The starting design is an antibody Fv, a paired heavy-chain and light-chain variable domain, set against the helices and N-terminal loop of a DSP1-like high mobility group protein from Rhagoletis.

The target sequence is: MDPIAPKRSLSAFFWFCNEERSKVKAANPEYGFGDIAKELGRKWSNVDPEVKQRYVLLAEKDKARYDREMTEFKTSGKIPTK

The starting design is: VH: EVQLQESGAELMKPGASVKISCKATGYSIIDHFMEWIKQRPGHSLEWIGEINFELEGAYYNEKVKGKVTFTADASSNTAYMQLSSLTSEDSAVYYCARDDSYDAYWGQGTTLTVSS VL: DIELTQSPATLSVTPGDSVSLSCRASQSVSFNLHWYQQKSHESPRLLIKYAKYLASGIPSRFSGSGSGTDFTLSINSVETEDFGVYFCQQANNHPFTFGGGTKLDIK

Predicted structure:
Amino acid sequence: MDPIAPKRSLSAFFWFCNEERSKVKAANPEYGFGDIAKELGRKWSNVDPEVKQRYVLLAEKDKARYDREMTEFKTSGKIPTK
Amino acid sequence: EVQLQESGAELMKPGASVKISCKATGYSIIDHFMEWIKQRPGHSLEWIGEINFELEGAYYNEKVKGKVTFTADASSNTAYMQLSSLTSEDSAVYYCARDDSYDAYWGQGTTLTVSS
Amino acid sequence: DIELTQSPATLSVTPGDSVSLSCRASQSVSFNLHWYQQKSHESPRLLIKYAKYLASGIPSRFSGSGSGTDFTLSINSVETEDFGVYFCQQANNHPFTFGGGTKLDIK
């Protein structure tokens, strides 16, 4: 079974988007993608430092996951030669 | 197989707005980040920002905040970058790009010329 | 913002020479440092990902090394098709940034 390359780790902002986007959509059912993205950006700019720190820690954990998985992939995955 | 095809060259006047498209084939734009990069003649590459459709997030370089808006249309598998209030400083080649673990896929570039 | 400083700015060589291009980051980027080649009127082409891994279709004469803040792209026995500009890029922290480039010219 060939290994699949690991997914890119998410930054703190994108972890915030992952958790908050459904709330933005529920509060604004008529919003399209662009409006949702703008609102998430605005909410992130105003997020409490303590809440922001939780997402920073999530991003650090995800980066560690990515680094570990990439190390395993490098030792067992195919490296293109041509 | 993965390809990013950008819209054609644009000649614009100061103060106008322009929308550059990036059509993806060979994959769904929902599944990956899309990066946008600017290159002025004789200059290095400048990262504009990135968008993730699944997460519905767009992150912009602070240097372009308020000038650039990312959007997309999943049904046509196309990403867009709109630049507003154009000035001569916006004259550049603009690239869309997708990164992989061992590869990167770049559009052919869209040349924007802003002249009075 | 993480600044990437590339040196030299220009490197003039004869085909067959071996060269090393430097990229230094203003703070650690771990292994998240990538190398691109750009020829006149073309899109950048990925050469090396994560400091040392060749991208698909890239010849083995290219290699990368380094971690943290100091990185090197090496070309063993330069060929005429290798002339162009080489950029490093970090993707460790937002905003992602590029170096100023090293132009590889024929002597």

Residues are numbered sequentially along each chain, not by an antibody convention. All structures and binding outcomes described here are computational estimates, and none has been measured.

The heavy chain surrounds target Phe14 with Phe33, Glu50, Asn52, Leu55 and Tyr59, and rests Ile51 and Phe53 on the target's own Phe33. Heavy-chain Glu35 and Glu50 form salt bridges with target Arg8, while heavy-chain Glu56 pairs with target Arg21 and Lys25. The light chain touches target Arg8 and Phe14 too, and lies along the helix carrying Lys63, Tyr66, Met70 and Lys74. This design is the first baseline, and each variant is built on and compared with the best design so far.

The first variant combines heavy-chain F33W and N52K, and predicted binding is greatly reduced. Both original residues lie against target Phe14, with heavy-chain Phe33 also touching target Arg8 and Leu10. The variant has no reliable modelled pose, so its contacts cannot be read. A larger ring could crowd this spot, and a lysine could sit poorly near target Arg8.

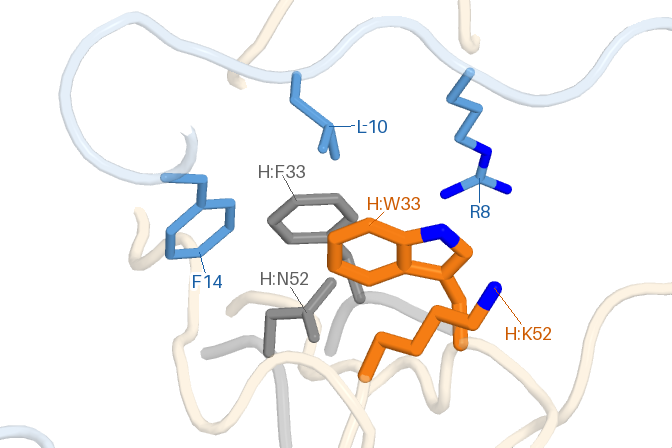
Heavy-chain F33W and N52K are shown with target Arg8, Leu10 and Phe14, with old side chains gray, new ones orange and target residues blue. Only one of the repeated predictions is pictured each time, with dashes for its possible hydrogen bonds; the text follows the consensus of the predictions, so the two can differ.

Light-chain Y50F leaves predicted binding essentially unchanged. Removing the hydroxyl costs a hydrogen bond to target Tyr66, but the ring stays against target Met70. That hydrogen bond appears to contribute little, and the baseline keeps its tyrosine.

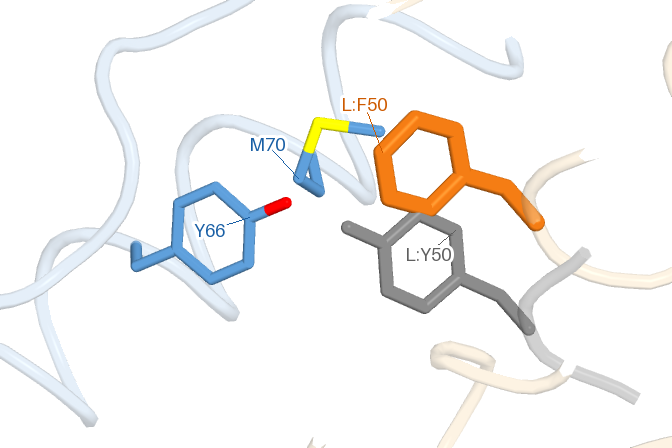
Light-chain Y50F is shown with target Tyr66 and Met70.

Light-chain K52D is predicted to improve binding. The lysine has no stable contact with the target, whereas the aspartate forms a salt bridge with target Lys74. Light-chain Tyr50 also gains a backbone hydrogen bond with that lysine, while light-chain Tyr53 loses touch with it. Replacing a like charge with a complementary one probably explains the gain, and K52D enters the baseline.

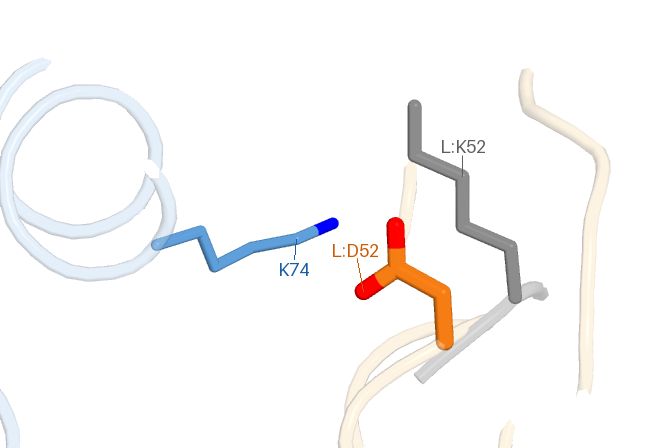
Light-chain K52D is shown with target Lys74.

Heavy-chain N52R and F53W, together with light-chain F96S, come out far behind in the prediction. The arginine and tryptophan keep their predecessors' contacts with target Phe14 and Phe33, respectively. The small serine, however, loses the light-chain ring's contact with target Arg8, whose salt bridge shifts from heavy-chain Glu35 to Asp99. Disturbance around Arg8 is a plausible cause, but the substitutions cannot be separated.

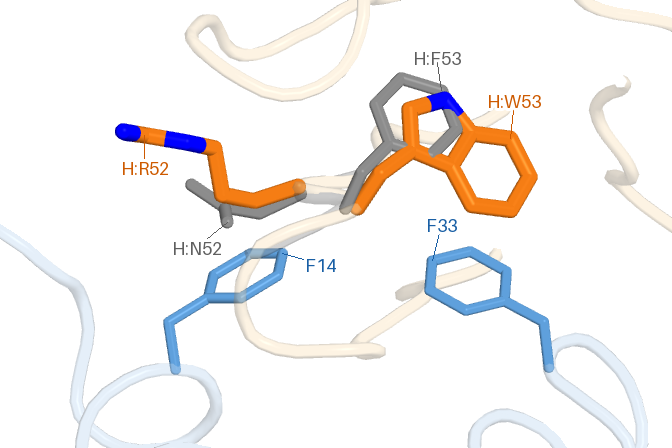
Heavy-chain N52R and F53W are shown with target Phe14 and Phe33.

Combining heavy-chain F53W, L55Q and Y59M brings a large predicted loss. Each new side chain touches the same target residues as the old one: tryptophan meets Phe33, glutamine meets Leu10, Phe14 and Asn18, and methionine meets Phe13 and Phe14. The contacts therefore do not explain the result, though a polar amide and a flexible chain may cover this nonpolar patch less well than leucine and an aromatic ring.

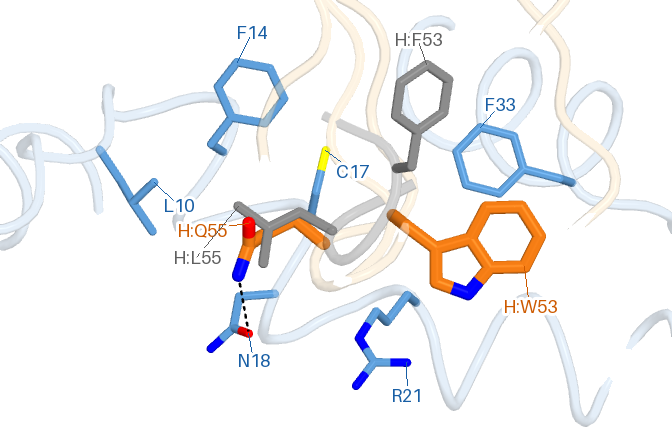
Heavy-chain L55Q and F53W are shown with target Leu10, Phe14, Cys17, Asn18, Arg21 and Phe33.

With heavy-chain L55E and light-chain S30H, predicted binding is again sharply reduced. The glutamate gains a salt bridge with target Arg21 but gives up the leucine's contact with target Leu10. The histidine rests on target Asp67, which the serine only grazes. The new salt bridge may not repay the cost of placing a charge against target Phe14, and both polar replacements of heavy-chain Leu55 fit a preference for nonpolar character, although neither is tested alone.

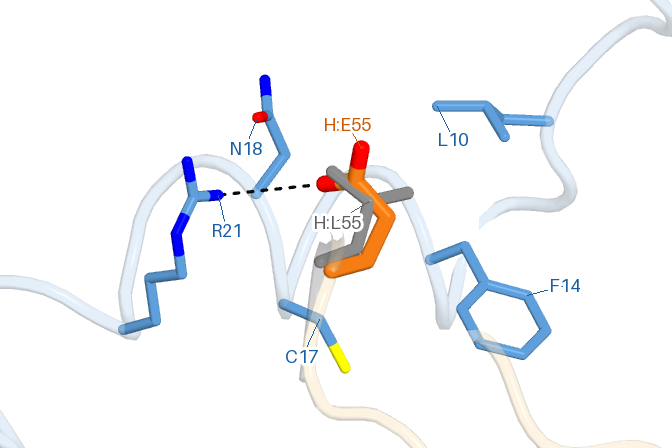
Heavy-chain L55E is shown with target Leu10, Phe14, Cys17, Asn18 and Arg21.

Heavy-chain E35Y with light-chain F31R and F96M makes little difference to predicted binding. The tyrosine loses the salt bridge to target Arg8, and the methionine hardly reaches that residue, but heavy-chain Asp99 supplies a replacement bridge. The new arginine trades packing on target Asp67 and Met70 for a position near the like-charged Lys74, while light-chain Tyr50 and Tyr53 find new contacts with target Asp67 and Phe73. Gains and losses may cancel, and the baseline stands.

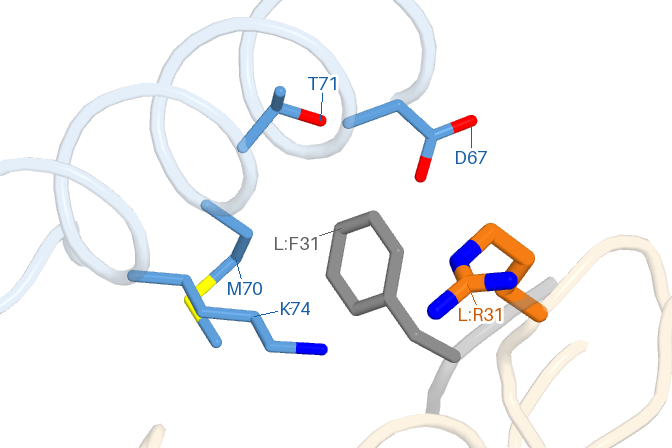
Light-chain F31R is shown with target Asp67, Met70, Thr71 and Lys74.

Heavy-chain G57L is predicted to impair binding severely. The glycine lies just at the edge of contact with target Phe13, Phe14 and Cys17. Leucine packs against target Leu10 and Phe14, but its neighbours pay: heavy-chain Phe33 leaves Leu10, Asn52 leaves Phe14, and Glu35 loses its salt bridge with target Arg8. The added bulk seems to displace established contacts.

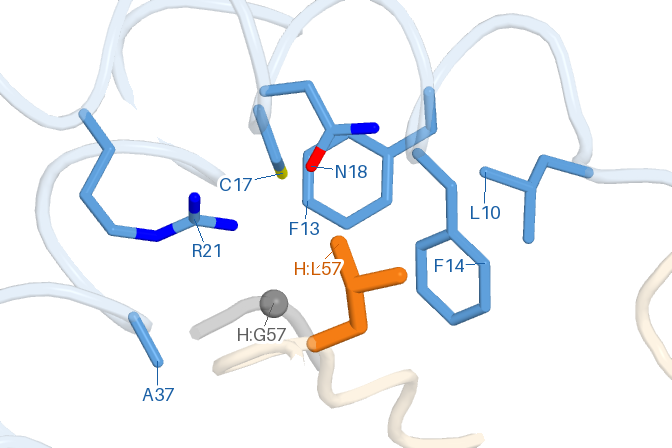
Heavy-chain G57L is shown with target Leu10, Phe13, Phe14, Cys17, Asn18, Arg21 and Ala37.

Heavy-chain G57F also falls far behind the baseline in the prediction. Its ring reaches target Phe13 and Phe14, while heavy-chain Phe33, Glu50 and Asn52 all lose Phe14. These two single substitutions suggest that glycine lets the loop approach closely, either by leaving room or by permitting a backbone shape that other residues resist.

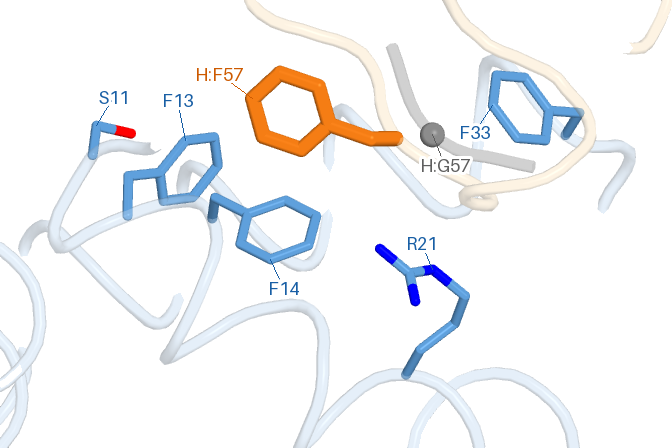
Heavy-chain G57F is shown with target Ser11, Phe13, Phe14, Arg21 and Phe33, with the old binder laid onto the new pose.

Pairing light-chain Y50F and H94Y gives a predicted gain. Phenylalanine preserves both the packing on target Met70 and the backbone hydrogen bond with target Lys74. At light-chain position 94, the histidine's contact with target Phe14 gives way to a tyrosine that packs against and hydrogen-bonds to target Ser11. Since Y50F alone was neutral earlier, H94Y is the likelier contributor, though it is not tested separately. Both join the baseline.

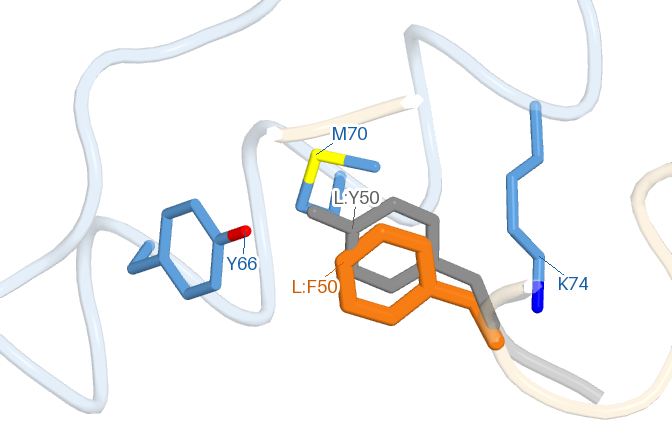
Light-chain Y50F is shown with target Tyr66, Met70 and Lys74.

Predicted binding drops steeply with heavy-chain S101I and light-chain D52R. The serine has no lasting target contact in this baseline, but the aspartate pairs with target Lys74. No dependable pose emerges for the variant. Restoring a positive charge beside Lys74 would be expected to hurt, and the branched isoleucine might also crowd its loop.

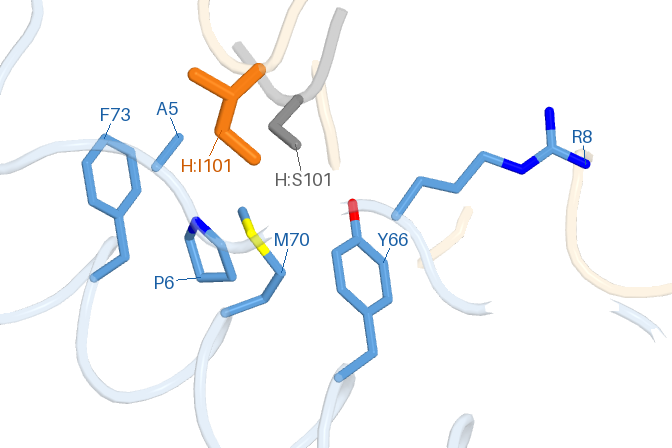
Heavy-chain S101I is shown with target Ala5, Pro6, Arg8, Tyr66, Met70 and Phe73, with the variant laid onto the earlier design's pose.

Heavy-chain F53P reduces predicted binding. The phenylalanine packs against target Phe33, which the proline scarcely reaches. New hydrogen bonds elsewhere, from heavy-chain Tyr102 to the backbone of target Pro3 and from light-chain Asn32 to target Tyr66, do not make up the difference. The lost ring contact is a likely cause, and proline may also constrain the loop.

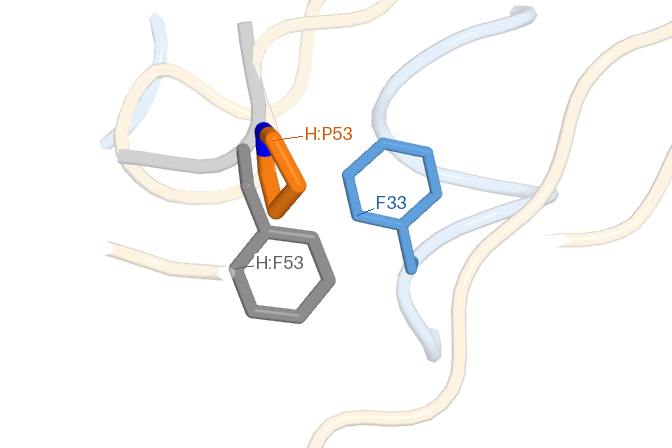
Heavy-chain F53P is shown with target Phe33.

For heavy-chain Y59N with light-chain F50L, the prediction is a large loss. Asparagine retains target Phe14 but no longer reaches Phe13, while leucine keeps the light-chain contacts with target Met70 and Lys74. Light-chain Tyr94 also switches its hydrogen bond from target Ser11 to Arg8. Poorer coverage of the target's adjacent phenylalanines may be responsible, though removal of either binder ring could matter.

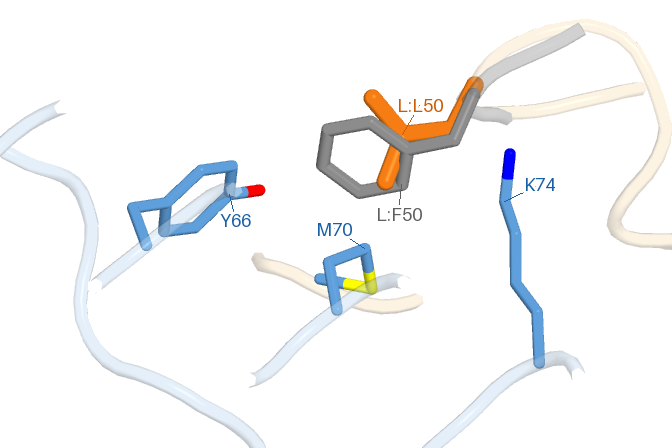
Light-chain F50L is shown with target Tyr66, Met70 and Lys74.

Heavy-chain E54K and S101G plus light-chain A91S leave predicted binding about level. Heavy-chain position 54 hydrogen-bonds to target Arg21 through the backbone, which may be why the contact survives a charge reversal. The glycine only brushes target Ala5, and neither residue at light-chain position 91 holds a target contact. The baseline is retained.

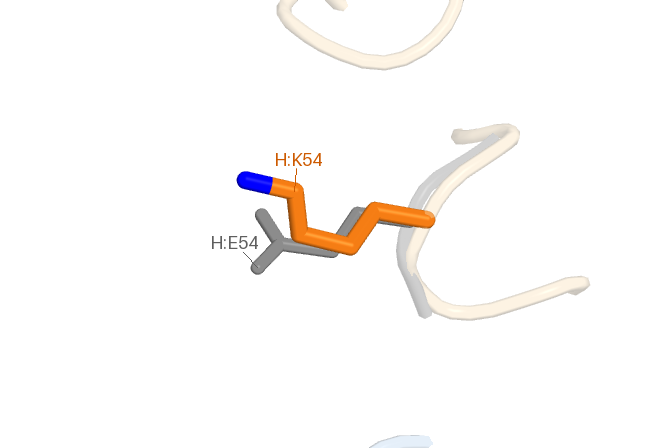
Heavy-chain E54K is shown, with no target residue close enough to be drawn.

A variant carrying heavy-chain S101G with light-chain N32Y and Y53T comes out ahead in the prediction. Where the asparagine just skims target Lys63, the new tyrosine lies across Lys63, Tyr66 and Asp67 and hydrogen-bonds to Asp67. Threonine gives up the old tyrosine's contacts with target Phe73, Gly77 and Lys78, and the glycine makes little contact. Light-chain Tyr94 adds a hydrogen bond to target Arg8. The broad footprint of light-chain Tyr32 is an appealing explanation, but credit belongs to the set, and all three enter the baseline.

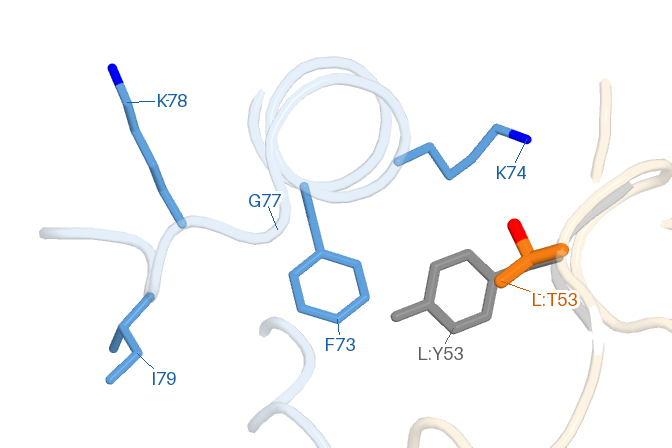
Light-chain Y53T is shown with target Phe73, Lys74, Gly77, Lys78 and Ile79.

Heavy-chain Y59F and D100G with light-chain Y32R are predicted to impair binding. Phenylalanine keeps the contacts with target Phe13 and Phe14, but glycine loses most of the aspartate's contact with target Arg8. The arginine forms a salt bridge with target Asp67 and still touches Lys63, yet it no longer covers Tyr66. Reduced packing at either site could outweigh the new charge pair.

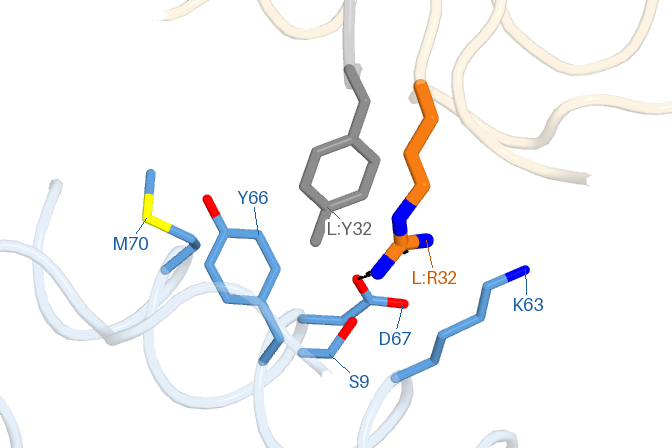
Light-chain Y32R is shown with target Ser9, Lys63, Tyr66, Asp67 and Met70.

Heavy-chain A58Q combined with light-chain D52Y and T53E greatly reduces predicted binding. Tyrosine replaces the salt bridge to target Lys74 with simple packing, and the glutamate, like the threonine before it, hardly touches that lysine. The glutamine presses against target Ala37, which the alanine only approaches. The missing salt bridge and added bulk next to heavy-chain Gly57 are both plausible causes.

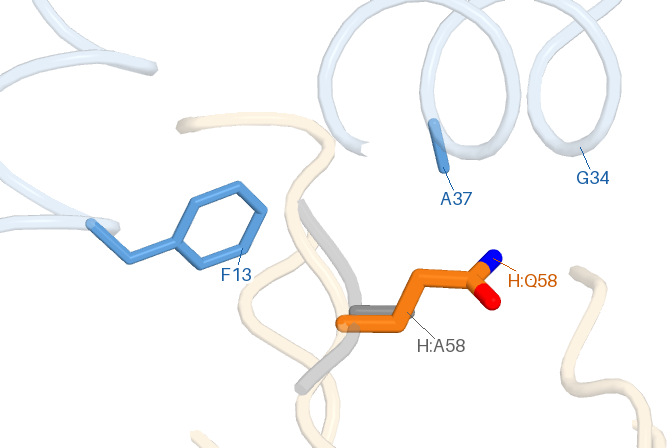
Heavy-chain A58Q is shown with target Phe13, Gly34 and Ala37.

With heavy-chain F33T and Y105F, predicted binding is reduced. Threonine loses the ring's contacts with target Leu10 and Phe14 and keeps only a glancing one with Arg8. Y105F removes a marginal contact with target Asp2, so the lost packing at heavy-chain position 33 is the more probable cause.

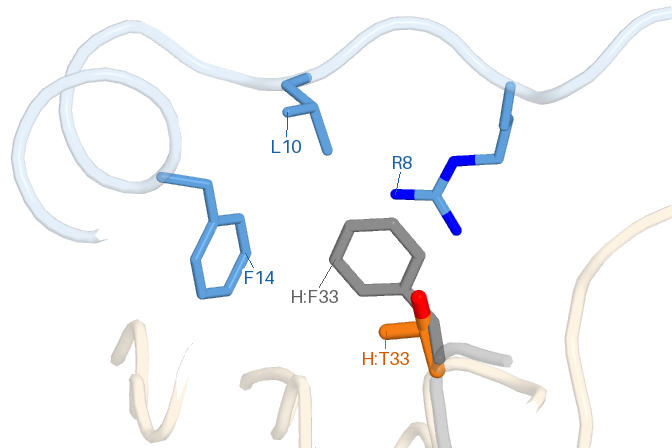
Heavy-chain F33T is shown with target Arg8, Leu10 and Phe14.

The best design overall carries heavy-chain S101G and light-chain N32Y, Y50F, K52D, Y53T and H94Y. Its predicted binding is greatly improved over the start, and its interface is modelled with confidence.

Its sequence is: VH: EVQLQESGAELMKPGASVKISCKATGYSIIDHFMEWIKQRPGHSLEWIGEINFELEGAYYNEKVKGKVTFTADASSNTAYMQLSSLTSEDSAVYYCARDDGYDAYWGQGTTLTVSS VL: DIELTQSPATLSVTPGDSVSLSCRASQSVSFYLHWYQQKSHESPRLLIKFADTLASGIPSRFSGSGSGTDFTLSINSVETEDFGVYFCQQANNYPFTFGGGTKLDIK

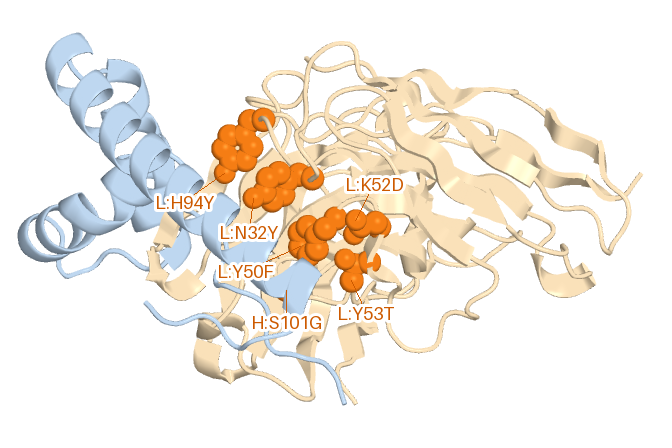
The whole final complex is shown with the target pale blue, the binder pale orange and side chains that differ from the start as orange spheres.

The predictions favor a close, largely nonpolar fit over target Leu10, Phe13, Phe14 and Phe33. In the heavy chain, this means phenylalanine at positions 33 and 53, leucine at 55, tyrosine at 59 and, most clearly, glycine at 57. The modelled interface meets target Arg8 with heavy-chain acids at 35 and 50, although the first appears replaceable by Asp99, and meets target Arg21 and Lys25 with heavy-chain Glu56.

In the light chain, the predictions favor aspartate at 52 opposite target Lys74 and an aromatic ring at 50 against target Met70. With less certainty, because they arrive alongside other substitutions, they favor tyrosine at 32 across target Lys63, Tyr66 and Asp67, and at 94 beside target Arg8 and Ser11. They argue against bulk at heavy-chain 57 and, more tentatively, against polar or positively charged replacements around target Phe14, a positive charge at light-chain 52, and trading broad packing for a single new salt bridge.